Editing a minibinder against a HEAT repeat protein from Gimesia

The target is a HEAT repeat protein from Gimesia: MNQSEFEKFVQQLRSDDSLTYEESYHSIKGHVGEVLAQLISLAQAETEEQMRSRLVELIGESVEPEAIAFLSDELASPFYEVRLWAYSSLCYSESPEANAIAADFKDKNPDEAFL

The starting design is a 77-residue minibinder: MSRARKFLIKLLDFLEEIVEEGKIKKNLKAFFKALVRIEKILSKSEDPEEDEHLRKRYERALEEYRKVVEEERRRRR

Co-folded model of the target and the binder:
Amino acid sequence: MNQSEFEKFVQQLRSDDSLTYEESYHSIKGHVGEVLAQLISLAQAETEEQMRSRLVELIGESVEPEAIAFLSDELASPFYEVRLWAYSSLCYSESPEANAIAADFKDKNPDEAFL
Amino acid sequence: MSRARKFLIKLLDFLEEIVEEGKIKKNLKAFFKALVRIEKILSKSEDPEEDEHLRKRYERALEEYRKVVEEERRRRR
């Protein structure tokens, strides 16, 4: 995925139309390994709940240590949707480290129900 | 029928097939993602009475998901 394509799909990820957002998500999903550092940078700068949560969901497609560290930080987010995607990404990750972080979070926050 | 409702029905069909085949455990991540998408579409419904049958399908799928998750937590002991 070239940079121009990536930037176009990131802009479309902000759409209020659910199907437009889903198409953009799936276009980026297969290339997360190539753009992981950019996704983390964008998410850290993002202040709007919906868009930040979408970036967090994308980052959650990665099992790289830097993605797992970022997702762990996002468990402390004031935004419910951000916490939801951070937790579920860690919980359902193939990484045992990610799974342990999710388990620790659940133990410390037993009343936090995502769904 | 709206685009969002057509997508919601497709997601419900996907979830119900997984439940019927007994494959929630093998598909936990995909199942969870679909549940979140469905809930967001239903929460934006302008006519909740018209969508009530879809909401009940969602609630049944969510209950099956919760059973599997709780069972897996007990087995990890």
């Amino acid at each position: 995925m070239n940079q121009s394509e990536f930037e176009k799909f990131v802009q479309q990820l902000r759409s209020d139309d659910s199907l437009t957002y889903e198409e953009s998500y799936h276009s980026i999903k297969g290339h997360v390994g190539e753009v992981l550092a950019q996704l983390i940078s964008l998410a850290q700068a993002e202040t709007e709940e919906q868009m930040r949560s979408r970036l967090v969901e994308l980052i959650g497609e990665s099992v790289e240590p830097e993605a797992i560290a970022f997702l762990s930080d996002e468990l402390a987010s004031p935004f419910y949707e951000v916490r939801l995607w951070a937790y579920s990404s860690l919980c359902y990750s193939e990484s045992p480290e990610a799974n342990a972080i999710a388990a620790d979070f659940k133990d410390k926050n037993p009343d936090e129900a995502f769904l | 029928m709206s685009r969002a409702r057509k997508f919601l029905i497709k997601l419900l069909d996907f979830l119900e097939e997984i439940v019927e085949e007994g494959k929630i455990k093998k598909n936990l991540k995909a199942f969870f993602k679909a549940l979140v998408r469905i809930e967001k579409i239903l929460s934006k419904s302008e006519d909740p009475e018209e969508d009530e049958h879809l909401r009940k399908r969602y609630e049944r799928a969510l209950e099956e998901y919760r059973k599997v998750v709780e069972e897996e937590r007990r087995r990890r002991r």

Every structure and binding outcome here comes from a prediction, not a measurement.

The first design changes binder lysine 29, in helix 2, to alanine. One would expect it to bind more weakly than the start. Lys29 forms a salt bridge with the target's Glu61 and rests against its Tyr92. Alanine has neither the charge nor the reach for this, and the variant cannot be placed reliably on the target. The start remains the current lead.

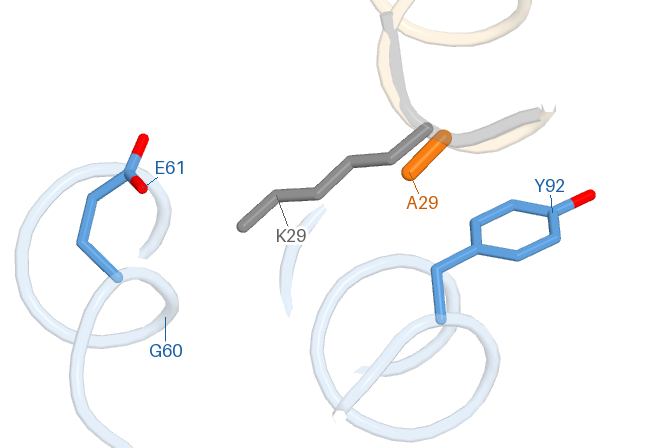
Lysine 29 to alanine, overlaid on the earlier pose, with the old side chain gray, the new one orange, and target Gly60, Glu61 and Tyr92 blue. Here and below, any dashes link polar atoms that lie close in one sampled model; only those that persist from model to model count as bonds in the text.

Next, isoleucine 18 in helix 1 becomes leucine. Modeling suggests that the binder gains affinity, and this becomes the current lead. Neither side chain makes steady contact with the target, so the contacts do not explain the gain.

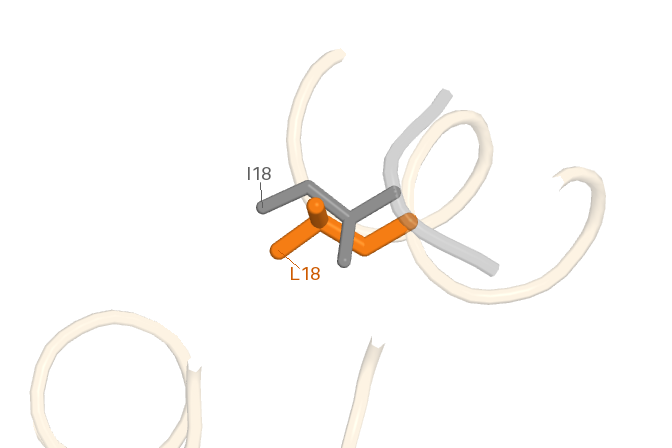
Isoleucine 18 to leucine, with no target residue near enough to draw.

With lysine 29 changed to histidine, predicted binding is greatly reduced, and the edit is dropped. No dependable binding arrangement emerges. Histidine, mostly neutral, shares alanine's lack of charge, which suggests that target Glu61 needs a long, positive partner.

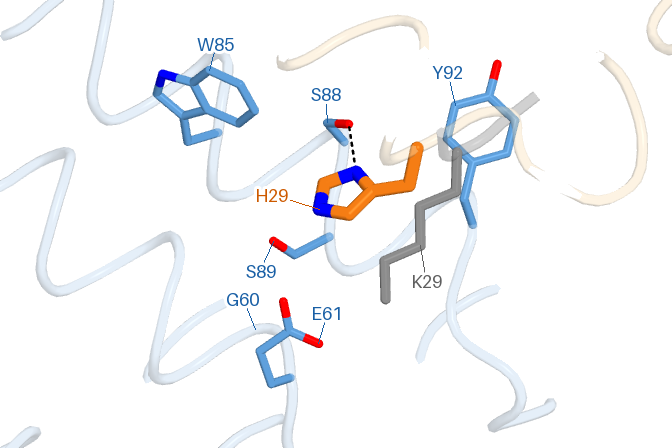
Lysine 29 to histidine, near target Glu61, Trp85, Ser88 and Tyr92.

Another design combines arginine 37 to isoleucine with tyrosine 65 to aspartate. Computed binding deteriorates sharply. In the current lead, Arg37 on helix 2 pairs with target Glu22 and Glu57, while Tyr65 on helix 3 hydrogen-bonds to target Tyr92. The variant's placement is uncertain, and either edit could be responsible.

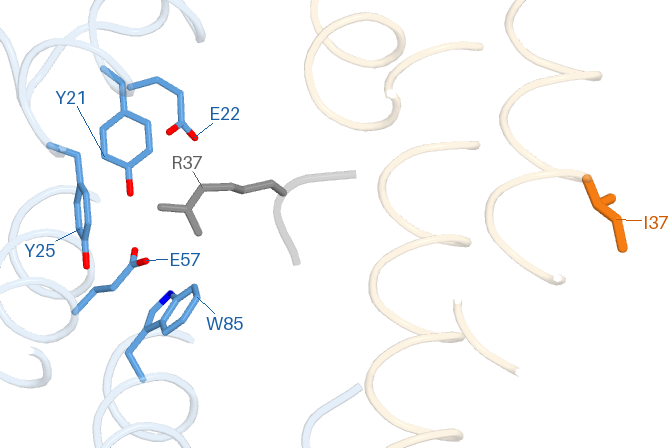
Arginine 37 to isoleucine, overlaid on the earlier pose near target Tyr21, Glu22 and Glu57.

The predicted effect of phenylalanine 7 to arginine, in helix 1, is negative. The ring lies against target Glu22, and arginine replaces that contact with a salt bridge, while binder Lys33 settles against target Glu57. An exposed charge pair may be worth less here than the surface the ring covers.

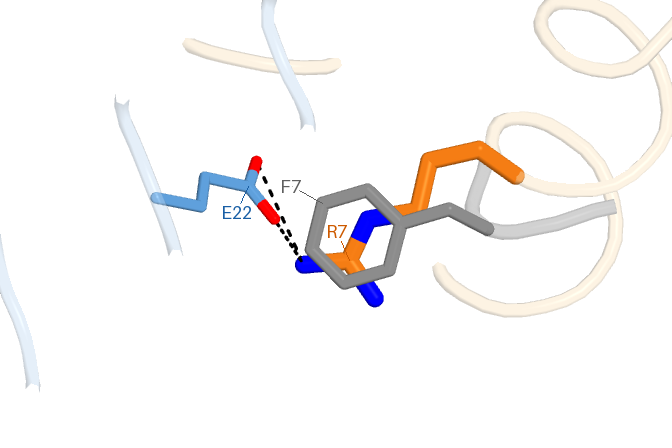
Phenylalanine 7 to arginine, beside target Glu22.

Changing leucine 28, in helix 2, to threonine gives a variant expected to bind far more weakly than the current lead. Leu28 leans on target Tyr92, and with threonine no convincing complex forms. A shorter, more polar side chain probably covers that aromatic ring poorly.

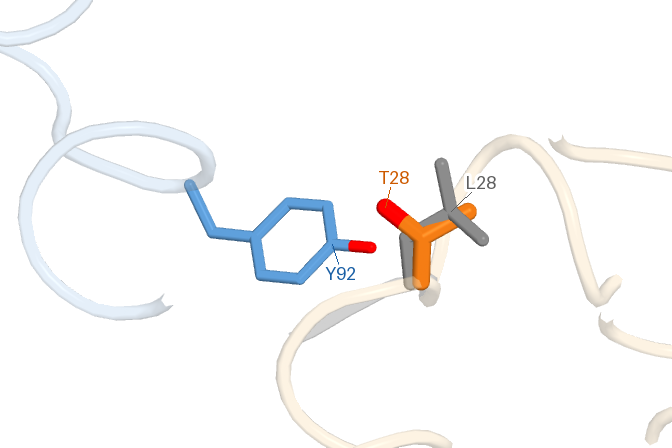
Leucine 28 to threonine, overlaid on the earlier pose beside target Tyr92.

When alanine 30 in helix 2 becomes glutamate, modeling suggests a gain in affinity. Alanine has no consistent partner, whereas glutamate just grazes the target's own Lys29, so attraction between opposite charges may help. Binder Lys33 also packs against target Glu57. Glu30 joins Leu18 in the current lead.

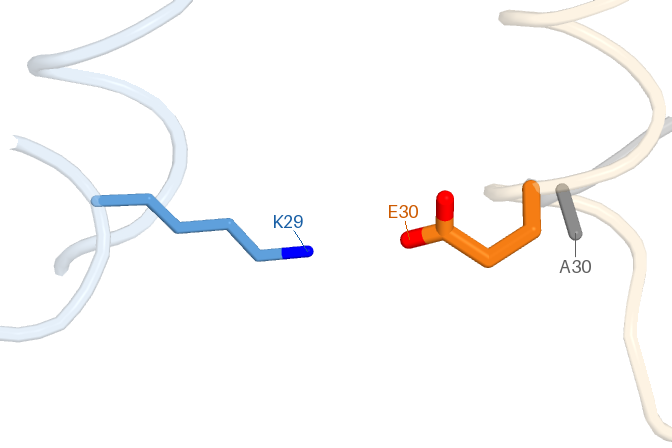
Alanine 30 to glutamate, beside target Lys29.

After leucine 62 in helix 3 changes to glutamate, predicted binding is much reduced. Leucine's light touch on target Leu115 disappears, as does the hydrogen bond from binder Arg66 to that residue's backbone. A negative charge may be unwelcome beside this hydrophobic residue at the end of the target chain.

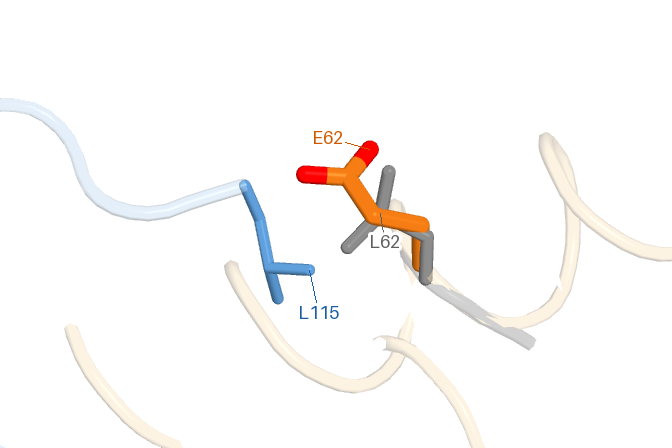
Leucine 62 to glutamate, beside target Leu115.

Valine 36, in helix 2, is next changed to tryptophan, and computed binding deteriorates. Valine fits against target Leu84, Trp85 and Leu115. Tryptophan keeps these partners and also reaches Tyr80 and Glu81, but binder Lys33 stops packing against target Glu57. The bulky ring may disturb the neighboring fit, so touching more of the target need not help.

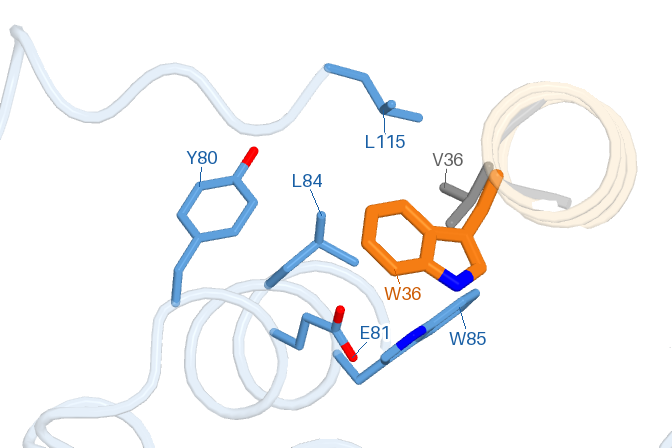
Valine 36 to tryptophan, among target Tyr80, Glu81, Leu84, Trp85 and Leu115.

The modeled effect of arginine 37 to lysine is negative. Lysine preserves the salt bridges to target Glu22 and Glu57 and the packing against Tyr21 and Glu22, but loses the hydrogen bond to Tyr21. Charge alone seems insufficient, perhaps because arginine's broad tip can donate hydrogen bonds over a wider area.

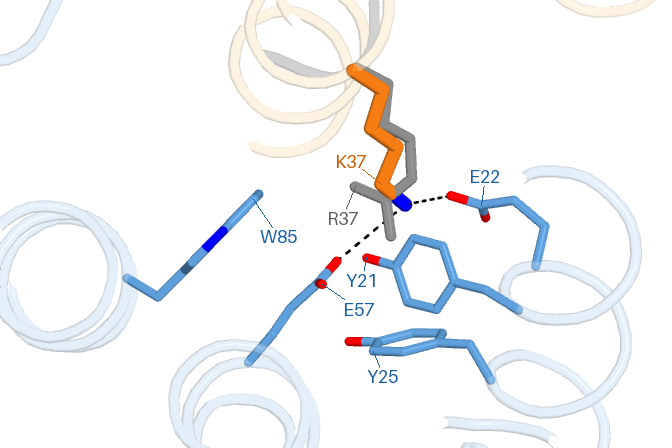
Arginine 37 to lysine, near target Tyr21, Glu22 and Glu57.

With arginine 3 in helix 1 changed to tyrosine, one would expect far weaker binding than the current lead's. Both side chains lie against target Leu19, but tyrosine gives up the salt bridge to Asp17, a plausible cause. Packing also shifts elsewhere, appearing between binder Lys40 and target Glu81 and vanishing between binder Lys33 and target Glu57.

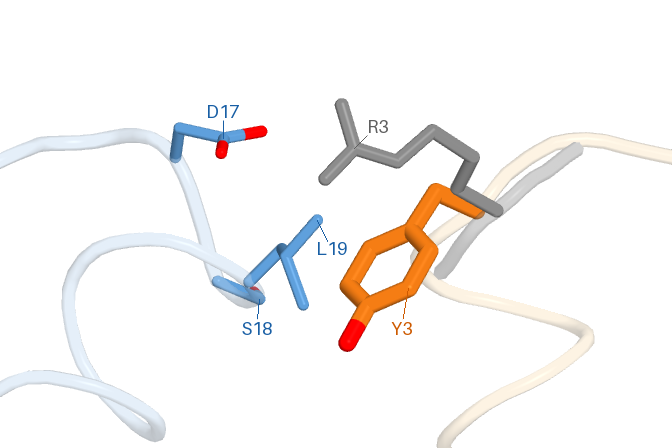
Arginine 3 to tyrosine, beside target Asp17, Ser18 and Leu19.

The next design pairs lysine 33 to histidine with isoleucine 41 to valine, both in helix 2. Modeling suggests a large loss of affinity. Lys33 bridges target Glu57 and Glu61, hydrogen-bonds to Tyr25 and lies along Trp85, whereas histidine keeps only the Trp85 contact. Binder Phe32 also slips off Trp85, and valine loses isoleucine's faint contact with target Ser18. The broken polar network is the likelier cause, though neither edit is tested alone.

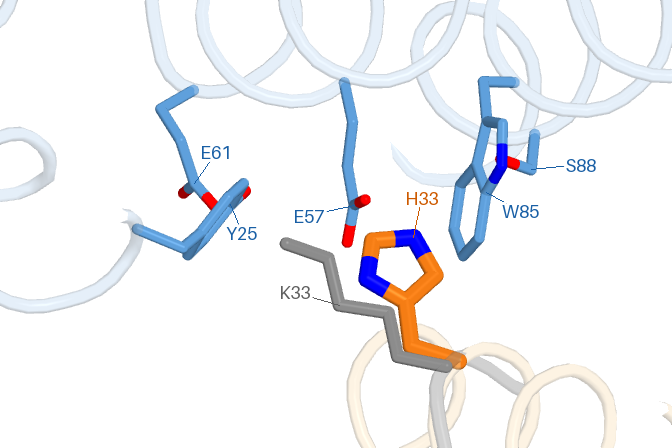
Lysine 33 to histidine, among target Tyr25, Glu57, Glu61 and Trp85.

After valine 69 in helix 3 becomes alanine, predicted binding is improved, and the edit enters the current lead. Both residues only brush target Tyr92, but binder Leu62 now sits properly against target Leu115. The smaller side chain may let helix 3 settle closer.

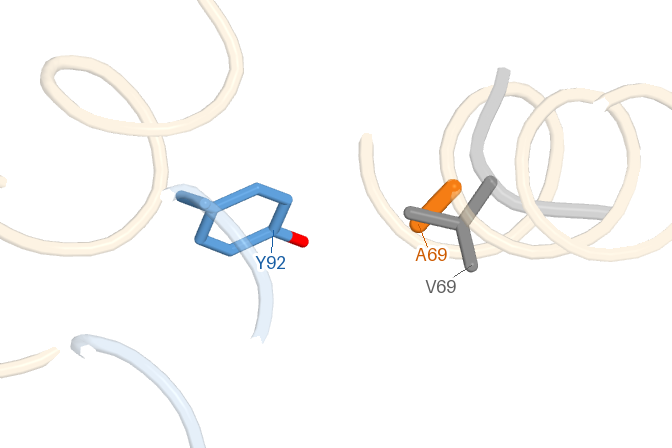
Valine 69 to alanine, beside target Tyr92.

Alanine 4 to glutamate, in helix 1, comes together with glutamate 39 to arginine, in helix 2. Computed binding improves, and both edits are carried forward. Neither original residue holds a steady contact. Now Glu4 touches and hydrogen-bonds to target Ser18, while Arg39 hydrogen-bonds to target Tyr80 and the backbone of Phe114. Binder Tyr65 also gains packing against target Leu115. The new polar contacts plausibly extend the interface, but the credit cannot be divided.

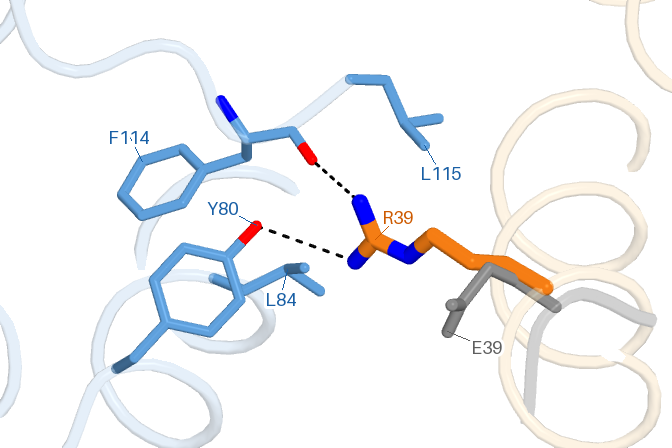
Glutamate 39 to arginine, near target Tyr80, Leu84, Phe114 and Leu115.

The predicted effect of lysine 33 to isoleucine together with leucine 35 to alanine, both in helix 2, is strongly negative. Isoleucine still meets target Trp85 but cannot keep the polar links to Tyr25, Glu57 and Glu61. Alanine, like leucine, touches target Leu115, and binder Arg37 picks up packing and a hydrogen bond with target Tyr21. Losing Lys33 again looks costly, although the smaller residue at 35 may contribute.

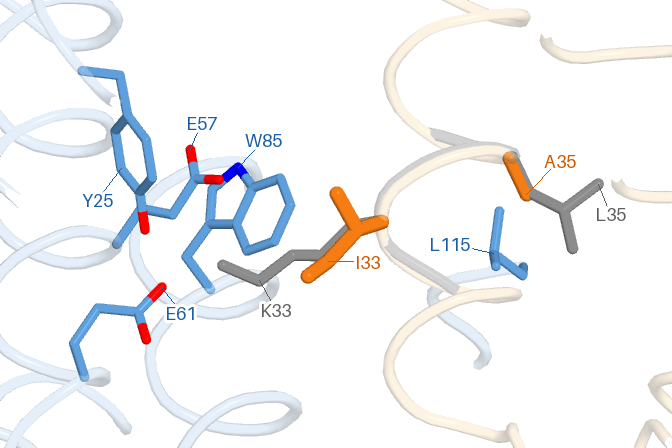
Lysine 33 to isoleucine and leucine 35 to alanine, with target Tyr25, Glu57, Glu61, Trp85 and Leu115.

Changing arginine 73, in helix 3, to lysine is expected to weaken binding relative to the current lead. Arginine only skims target Lys106, and lysine has no lasting contact. So small a difference does not readily explain the result.

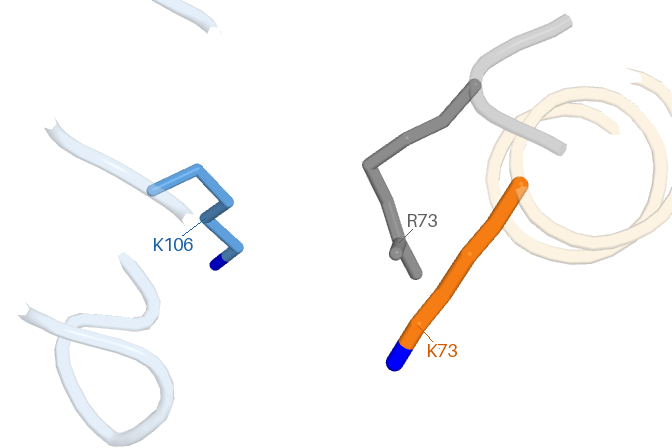
Arginine 73 to lysine, near target Lys106.

With leucine 28 and lysine 44 in helix 2 both changed to tyrosine, modeling suggests that the binder loses much of its affinity. Tyr28 still rests on target Tyr92, while Tyr44 loses lysine's marginal contact with target Asp16 and Ser18. A poorer fit at 28 or the missing charge near Asp16 could matter, but the contacts do not settle it.

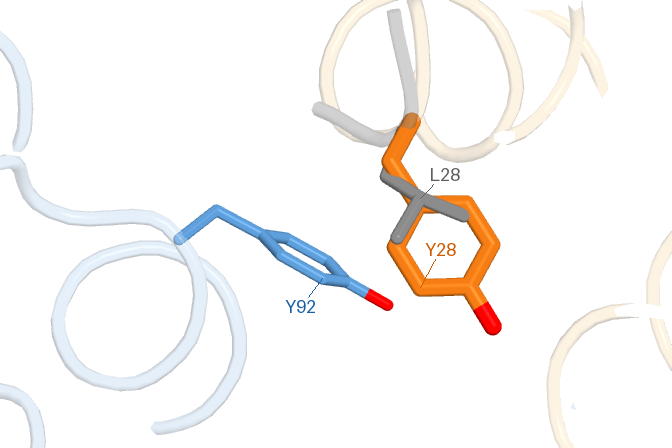
Leucine 28 to tyrosine, beside target Tyr92.

After leucine 35 to histidine and arginine 37 to glutamine, predicted binding is greatly reduced. The variant has no trustworthy placement on the target. Histidine puts a polar ring where leucine meets target Leu115, and glutamine removes the charge that pairs with target Glu22 and Glu57. Either could account for the loss.

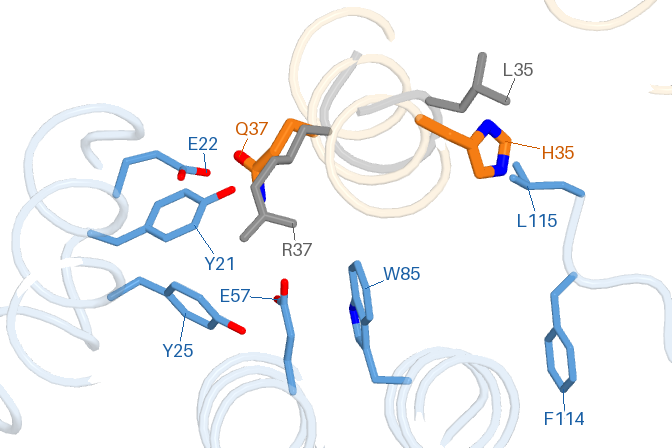
Leucine 35 to histidine and arginine 37 to glutamine, overlaid on the earlier pose near target Glu22, Glu57, Phe114 and Leu115.

The best design overall carries Glu4, Leu18, Glu30, Arg39 and Ala69. Its interface is modeled with confidence, and it is predicted to bind far better than the start.

Its sequence is: MSRERKFLIKLLDFLEELVEEGKIKKNLKEFFKALVRIRKILSKSEDPEEDEHLRKRYERALEEYRKVAEEERRRRR

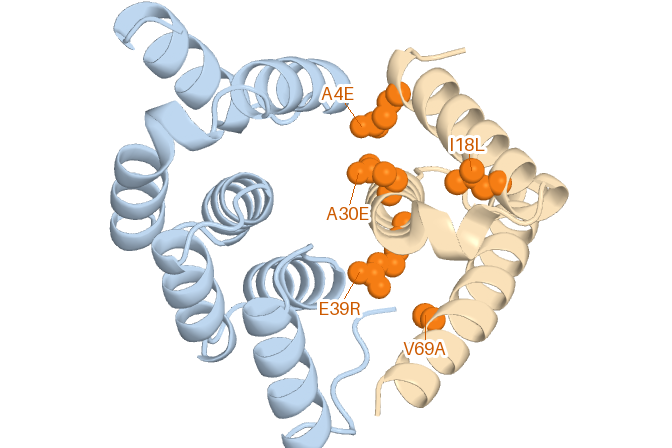
The final complex, with the target pale blue, the binder pale orange and side chains that differ from the start as orange spheres.

The predictions favor a binder whose helix 2 sets hydrophobic side chains beside long, positive ones. Binder Leu28, Phe32, Leu35 and a compact Val36 cover the patch formed by target Leu84, Trp85, Tyr92 and Leu115. Binder Lys29, Lys33 and Arg37 meet the target's acidic Glu61, Glu57 and Glu22, with arginine preferred over lysine at 37, and Lys40 pairs with target Glu81.

Around that center, the predictions favor Arg3 and Phe7 near target Leu19, although the salt bridge from Arg3 to target Asp17 is absent from the final model. Binder Leu62, Tyr65 and Arg66 hold target Leu115, with a small residue favored at 69. Glu30, and Glu4 with Arg39 as a pair, add polar reach from positions that had no steady contact. The things to avoid are removing the central positive charges, putting polar residues at 28 or 62, and crowding position 36.